The target was the phosphoribosyltransferase domain-containing protein from Acetoanaerobium.

Target sequence: MSCGAACDEDFCEACAEETKLKSPIDRTYACTVYDGVMETMIHGFKYSSKTYLANEFSDILKDKYKSLKLEMDYITTIPSTKKRIQKRGYNHTELLASQLSKKLHLPYIKPLIKIKETKPLASLNPLERFLEINGAFQIDEKTLNLDYKSILLIDDILTTGTTAVEVARALKETYPECKIYLLVLATAKK

Starting binder sequence: SDEERANLLKGLKSYGNDPELKRLIDAWAAATDPAERRRLEIAMLRRFVRDLRRLLGIDGDDDDDR

A model of the two together, with the target as the first chain:
């Protein structure tokens, strides 16, 4: 649950917040809750190739973005490995981010590559998740200077946020002045 | 399937027991035409988001980070 009471010296997002350590993610927003109809439909989109849901999901993301009156410079998402993309044929969060990019008329960028095949994080405890994802992302090309730019990071479900935190950390290693705003379809946090 | 329908109906109670959403879920569970099922899925999503926003009010969407 909360690992603040049971912190064991390993990095964890909850303990970082509790000890006033600064998260590399500047703001986090969720459109809905990961429950009921949303949970069932996200599962179908993710595991049953219901790619037709991308249009409706990107509309949900667009509506939230506009209601928050956000003004972002770029949209990005969490990269998949080349092996995963070749096996699966698509990355579902890239499909969301690219459609949102078109709907908002904001540039979609892919500044990072995932250089490490990782185990499914859902089966791991918080320490195992951190160890598994640490170092998984690397700047691909430095063709854009992202310092002082605002980046909208898109994901489908917020659970612990471990992967998004590592993506944000990797970006801020090269671009310490960028701002990173996480927008997810659904939060599992209660 | 009956299992999927049961899961959707369980979640319905948490978000106001909207009778129209229940009708959409029941129609989806009974539909065999893939195009009809897709249309119903989109309708269920739209209705669920509407219901959630109504229960949480508009105030849950404001952000003071400007």

All structures and binding outcomes described here were predicted by computer rather than measured.

## Variant 1: Leu45Met

Leu45, on helix 3 of the starting minibinder, sat among target Val37, Met38, Met41, Glu56 and Phe57. Replacing it with methionine made predicted binding much weaker, so the starting design remained the reference, the best design so far. The variant could not be placed reliably on the target. Perhaps this interface depended on leucine's compact, less flexible shape to hold it steady.

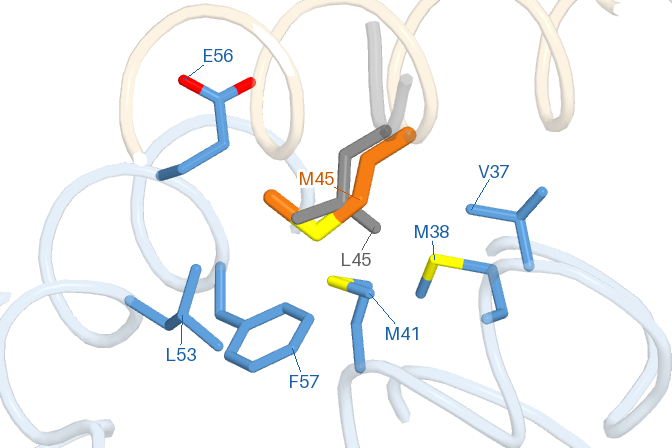
Leu45Met, with the old side chain gray, the new one orange, and target Val37, Met38, Met41, Leu53, Glu56 and Phe57 blue. The close-ups each come from a single predicted structure, whose polar contacts are dashed; only those that persist from model to model count as bonds in the text.

## Variant 2: Ala27Glu

Binder Ala27, on helix 2, had no consistent contact with the target. Changing it to glutamate left predicted binding about the same, and the edit was not kept. The glutamate found no partner either, which probably explains why the added charge mattered little.

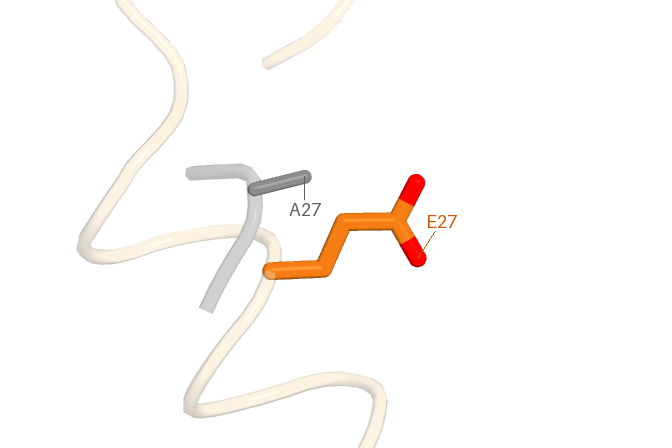
Ala27Glu, with no target residue near enough to show.

## Variant 3: Leu9Lys

Lysine replaced Leu9, a residue on binder helix 1 without a regular target partner. Predicted binding was weaker, and the reference stood. No dependable bound arrangement emerged. Interface contacts do not explain this loss, although the leucine may have supported the binder's own fold.

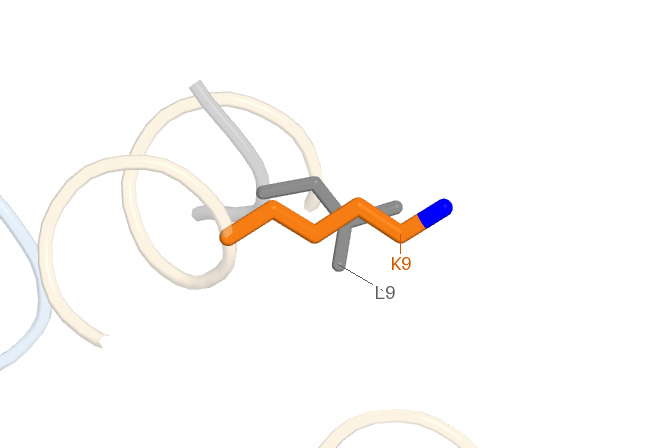
Leu9Lys, with no target residue within drawing distance.

## Variant 4: Leu8Met and Asp63Pro

Two binder residues changed together: Leu8 on helix 1, which rested against target Val37 and Thr40, and loop residue Asp63, which only grazed target Leu68. Predicted binding became much stronger, and this variant became the reference.

Met8 kept both of leucine's partners, Pro63 had no lasting target contact, and binder Ile25 now reached target Val37. Methionine may have improved the packing, or proline may have stiffened the acidic tail while removing a charge. Neither edit can be credited alone.

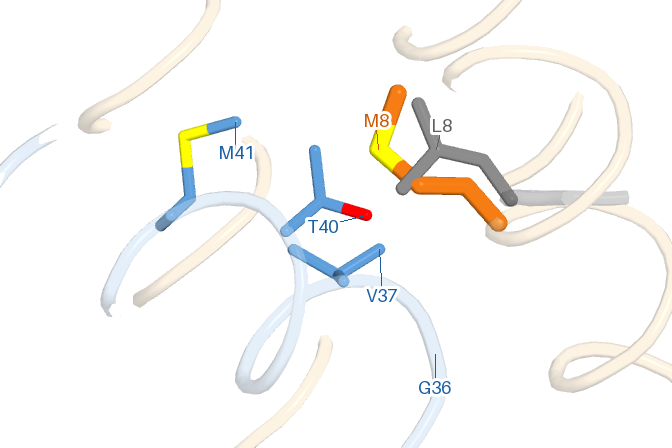
Leu8Met beside target Gly36, Val37, Thr40 and Met41.

## Variant 5: Met8Leu and Phe48Tyr

Binder Met8, touching target Val37 and Thr40, reverted to leucine, while tyrosine replaced Phe48 on helix 3, which lay against target Val33, Val37 and Met38. The pair gave much weaker predicted binding and was dropped.

Leu8 retained the same partners. Tyr48 still touched Val37 and Met38, and hydrogen-bonded to target Asp35 and the backbone of Val33 and Asp35. However, binder Glu4 lost target Thr40, and binder Ile25 lost Val37. New hydrogen bonds may not repay the cost of stripping water from a hydroxyl, but the reversion could also have been responsible.

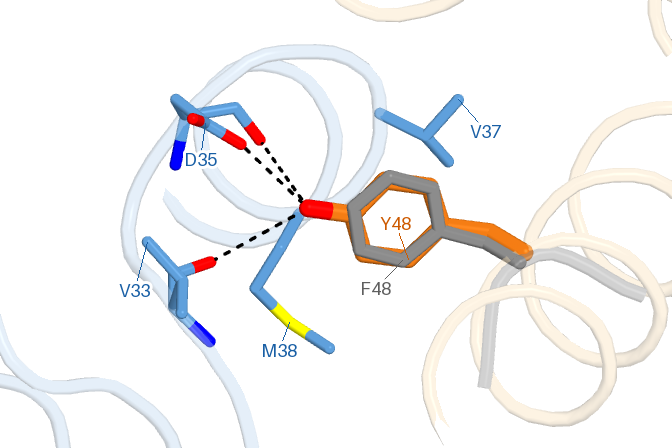
Phe48Tyr among target Val33, Asp35, Val37 and Met38.

## Variant 6: Ile42Asn

Ile42, on binder helix 3, leaned on target Glu56. With asparagine there, predicted binding was much weaker, and isoleucine stayed. The variant's position on the target was uncertain. Asparagine is polar and poorly suited to helices, so it may have undermined both the packing and the helix.

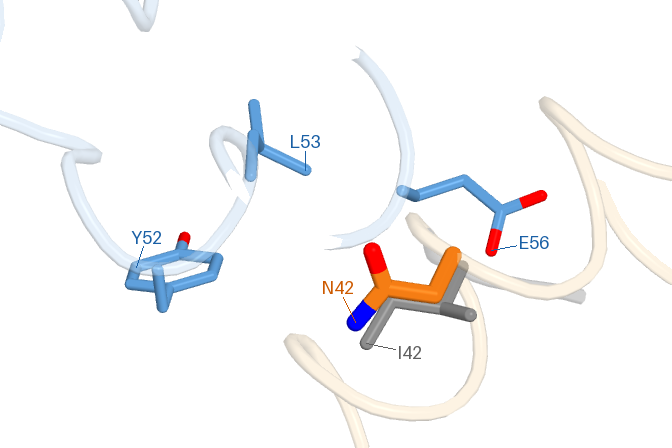
Ile42Asn near target Tyr52, Leu53 and Glu56.

## Variant 7: Glu41Met

Binder Glu41, on helix 3, touched target Met41 and Tyr52, formed a salt bridge with target Lys50 and hydrogen-bonded to Tyr52. Substituting methionine greatly weakened predicted binding, leaving the reference unchanged. There was no trustworthy model of the complex. Methionine offers similar length without the carboxylate, suggesting that the polar interactions mattered.

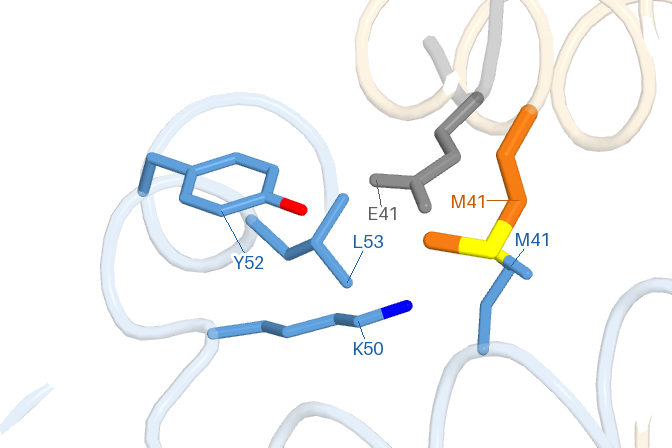
Glu41Met overlaid on the reference pose, with target Met41, Lys50, Tyr52 and Leu53.

## Variant 8: Leu45Phe

Phenylalanine replaced binder Leu45, which in this reference contacted target Met38, Met41, Glu56 and Phe57. Much weaker predicted binding followed, and the edit was discarded.

The binder shifted, with the ring lying against target Val37, Thr40 and Met41. Binder Arg53 gained a salt bridge to target Asp63, but binder Glu4 lost its packing against target Thr40, as did binder Tyr15 against target Val33 and Asp35. The ring was probably too bulky for leucine's place.

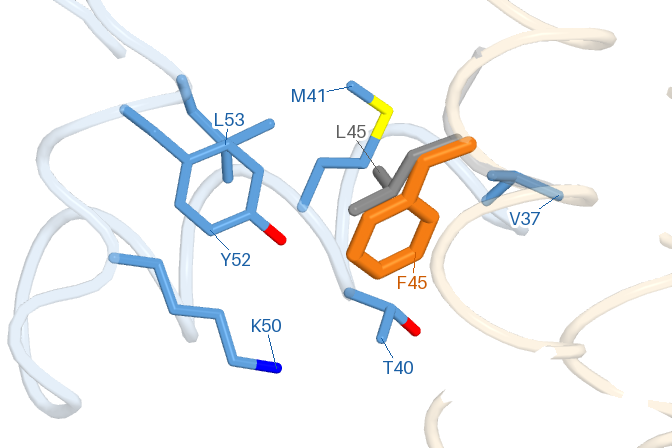
Leu45Phe, with the old binder overlaid on the new pose beside target Val37, Thr40, Met41, Lys50, Tyr52 and Leu53.

## Variant 9: Arg38Trp

Binder Arg38, on helix 3, lay against target Tyr52 and was changed to tryptophan. Predicted binding came out much weaker, so arginine was retained. The new contacts could not be assigned with confidence. A rigid double ring may have been unable to fit where the flexible, charged arginine had.

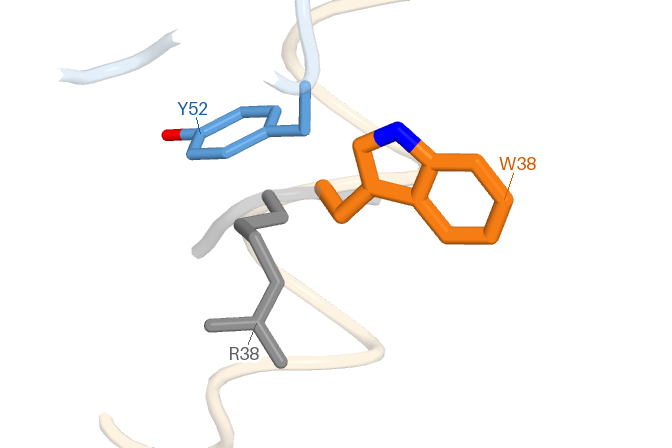
Arg38Trp next to target Tyr52.

## Variant 10: Arg46Val

Arg46, on binder helix 3, both touched target Glu56 and formed a salt bridge with it. Valine here made predicted binding much weaker and was not adopted. It still touched Glu56, but the binder moved, and its Tyr15 and Phe48 lost their packing against target Val33. The missing charge pair had probably helped position the helix.

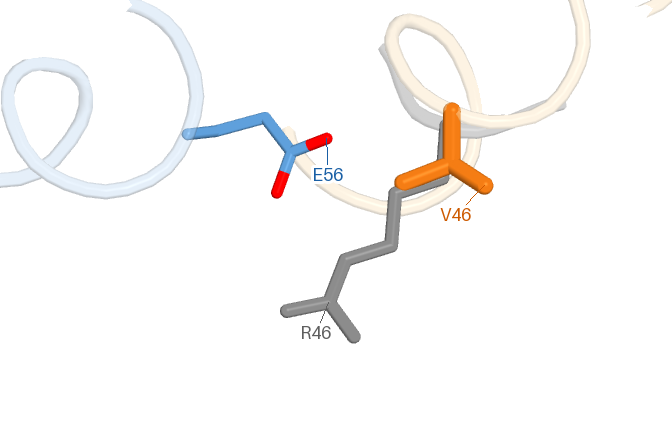
Arg46Val opposite target Glu56.

## Variant 11: Val49Arg

Arginine replaced binder Val49, a helix 3 residue touching target Ile60. Predicted binding was stronger, and the edit entered the reference.

Arg49 kept Ile60, lay against target Asp59 and formed salt bridges with target Asp59 and Asp63. As the binder shifted, its Met8 reached target Gly36 and its Glu41 pressed against target Lys50. Binder Tyr15 left target Val33 and switched its hydrogen bond from Asp35 to Thr32, while binder Asn7 lost its bond to target Thr40. The new salt bridges likely outweighed repulsion from nearby target Lys62.

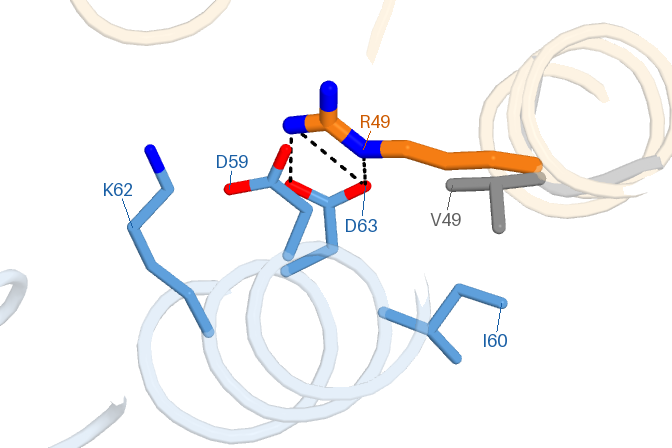
Val49Arg, with the old binder overlaid on the new pose beside target Asp59, Ile60, Lys62 and Asp63.

## Variant 12: Arg46Lys

Binder Arg46, still paired with target Glu56, became lysine. There was little change in predicted binding, and the reference kept arginine. Lysine preserved both the packing and the salt bridge. Together with the valine result, this suggests that a long, positive side chain was what counted.

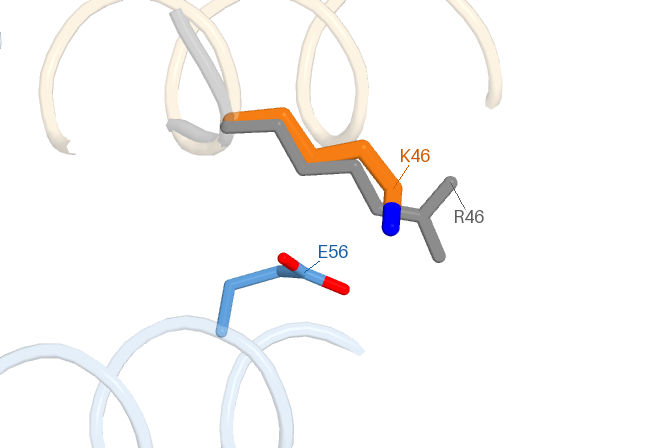
Arg46Lys beside target Glu56.

## Variant 13: Ser14Arg

Ser14, in a binder loop, made no persistent target contact. Arginine in its place strengthened predicted binding and was carried forward. It lay against target Val33 and formed a salt bridge with target Asp35, probably because it could span a gap that serine could not. Binder Asn7 regained its bond to target Thr40, binder Trp28 reached target Met41, and binder Met8 left target Gly36.

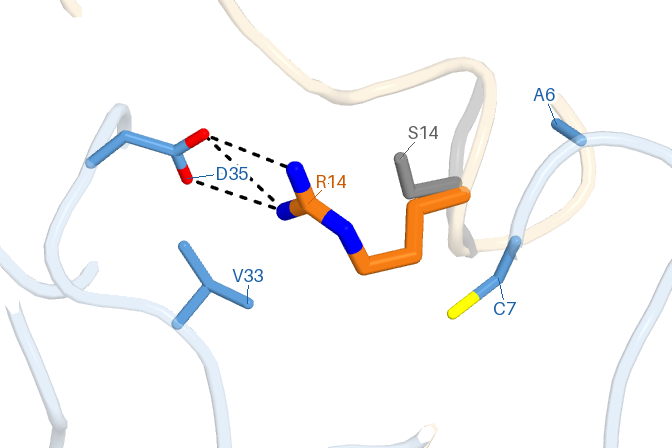
Ser14Arg, with the old binder overlaid on the new pose near target Ala6, Cys7, Val33 and Asp35.

## Variant 14: Leu45Arg

Binder Leu45, now surrounded by target Met41, Leu53, Glu56 and Phe57, was changed to arginine. Predicted binding was far weaker, and the reference held. No convincing placement was found. Burying a charge in this largely hydrophobic site was probably costly, even with Glu56 nearby.

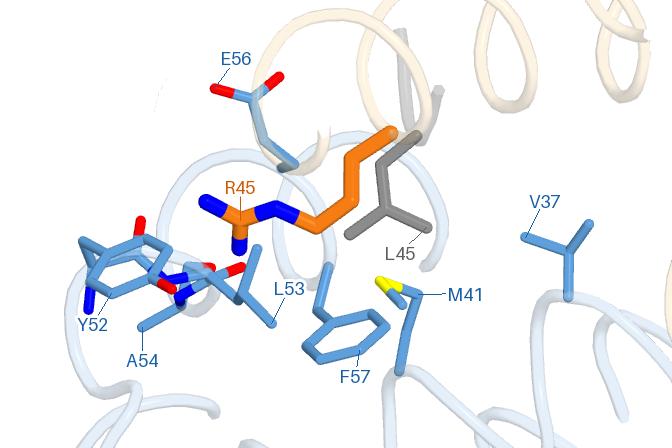
Leu45Arg overlaid on the reference pose, among target residues including Met41, Leu53, Glu56 and Phe57.

## Variant 15: Arg14Val

Valine replaced binder Arg14, which touched target Val33 and paired with target Asp35. The result was weaker predicted binding, so arginine stayed. Val14 found no stable partner, and binder Trp28 lost target Thr40 and Met41, although binder Asn7 and Met8 gained contacts with target Gly36. Like serine, valine presumably lacked the reach and charge to engage Asp35.

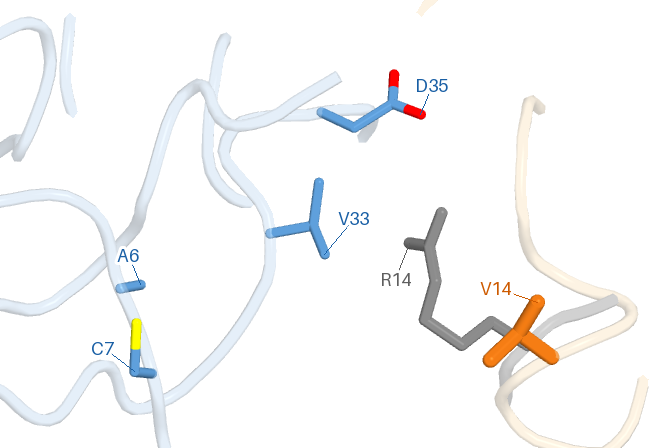
Arg14Val near target Ala6, Cys7, Val33 and Asp35.

## Variant 16: Leu45Met

Methionine again replaced binder Leu45, this time with the leucine touching target Met41, Leu53, Glu56 and Phe57. Predicted binding was essentially unchanged, and leucine was kept.

Met45 exchanged target Leu53 for Met38 while holding the other partners, and binder Leu56 reached target Asp63. The same edit had been very costly in the starting design. Contacts gained since then may have steadied the interface enough to accommodate a more flexible side chain.

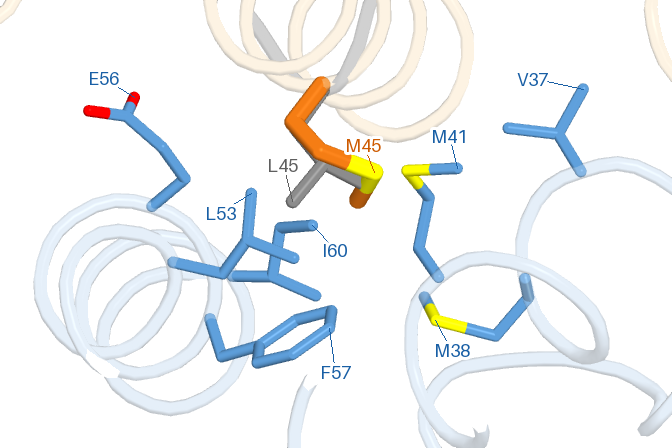
Leu45Met among target residues including Met38, Met41, Leu53, Glu56 and Phe57.

## The resulting design

Variant 13 was the best overall, carrying Leu8Met, Ser14Arg, Val49Arg and Asp63Pro. Its predicted binding was much stronger than the starting design's, and its interface was modelled with confidence.

Final binder sequence: SDEERANMLKGLKRYGNDPELKRLIDAWAAATDPAERRRLEIAMLRRFRRDLRRLLGIDGDDPDDR

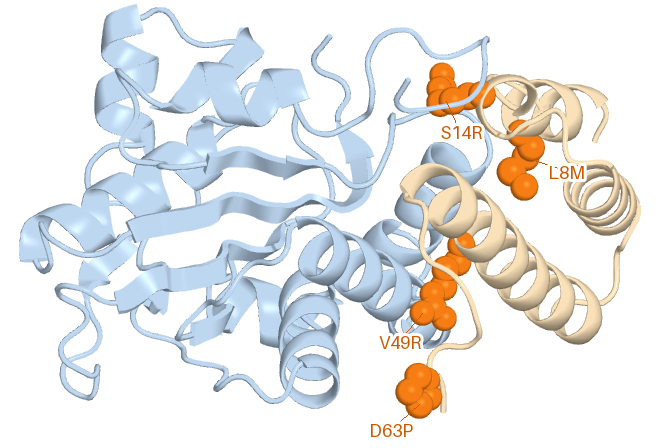
The whole final complex, with the target pale blue, the binder pale orange and side chains that differ from the start as orange spheres.

## What the target wants from a binder

The predictions favored a hydrophobic center flanked by charge pairs, carried mostly by binder helix 3. Leu45 suited the patch around target Met41 and Phe57, while binder Met8, Leu21, Ile25 and Phe48 gathered around target Val37. The evidence for binder Met8, Phe48 and Pro63 being preferable came only from paired edits.

Around that center, the predictions favored glutamate at binder position 41, facing target Lys50 and Tyr52, with binder Arg38 and Ile42 retained alongside. They also favored long, positive side chains facing the target's acids: arginine at 14 for Asp35, arginine or lysine at 46 for Glu56, and arginine at 49 for Asp59 and Asp63.

They disfavored phenylalanine or arginine at binder position 45, where even methionine was tolerated only in the later reference. They also argued against removing the charge at binder positions 14, 41 or 46, and against tryptophan at 38, asparagine at 42 and lysine at 9.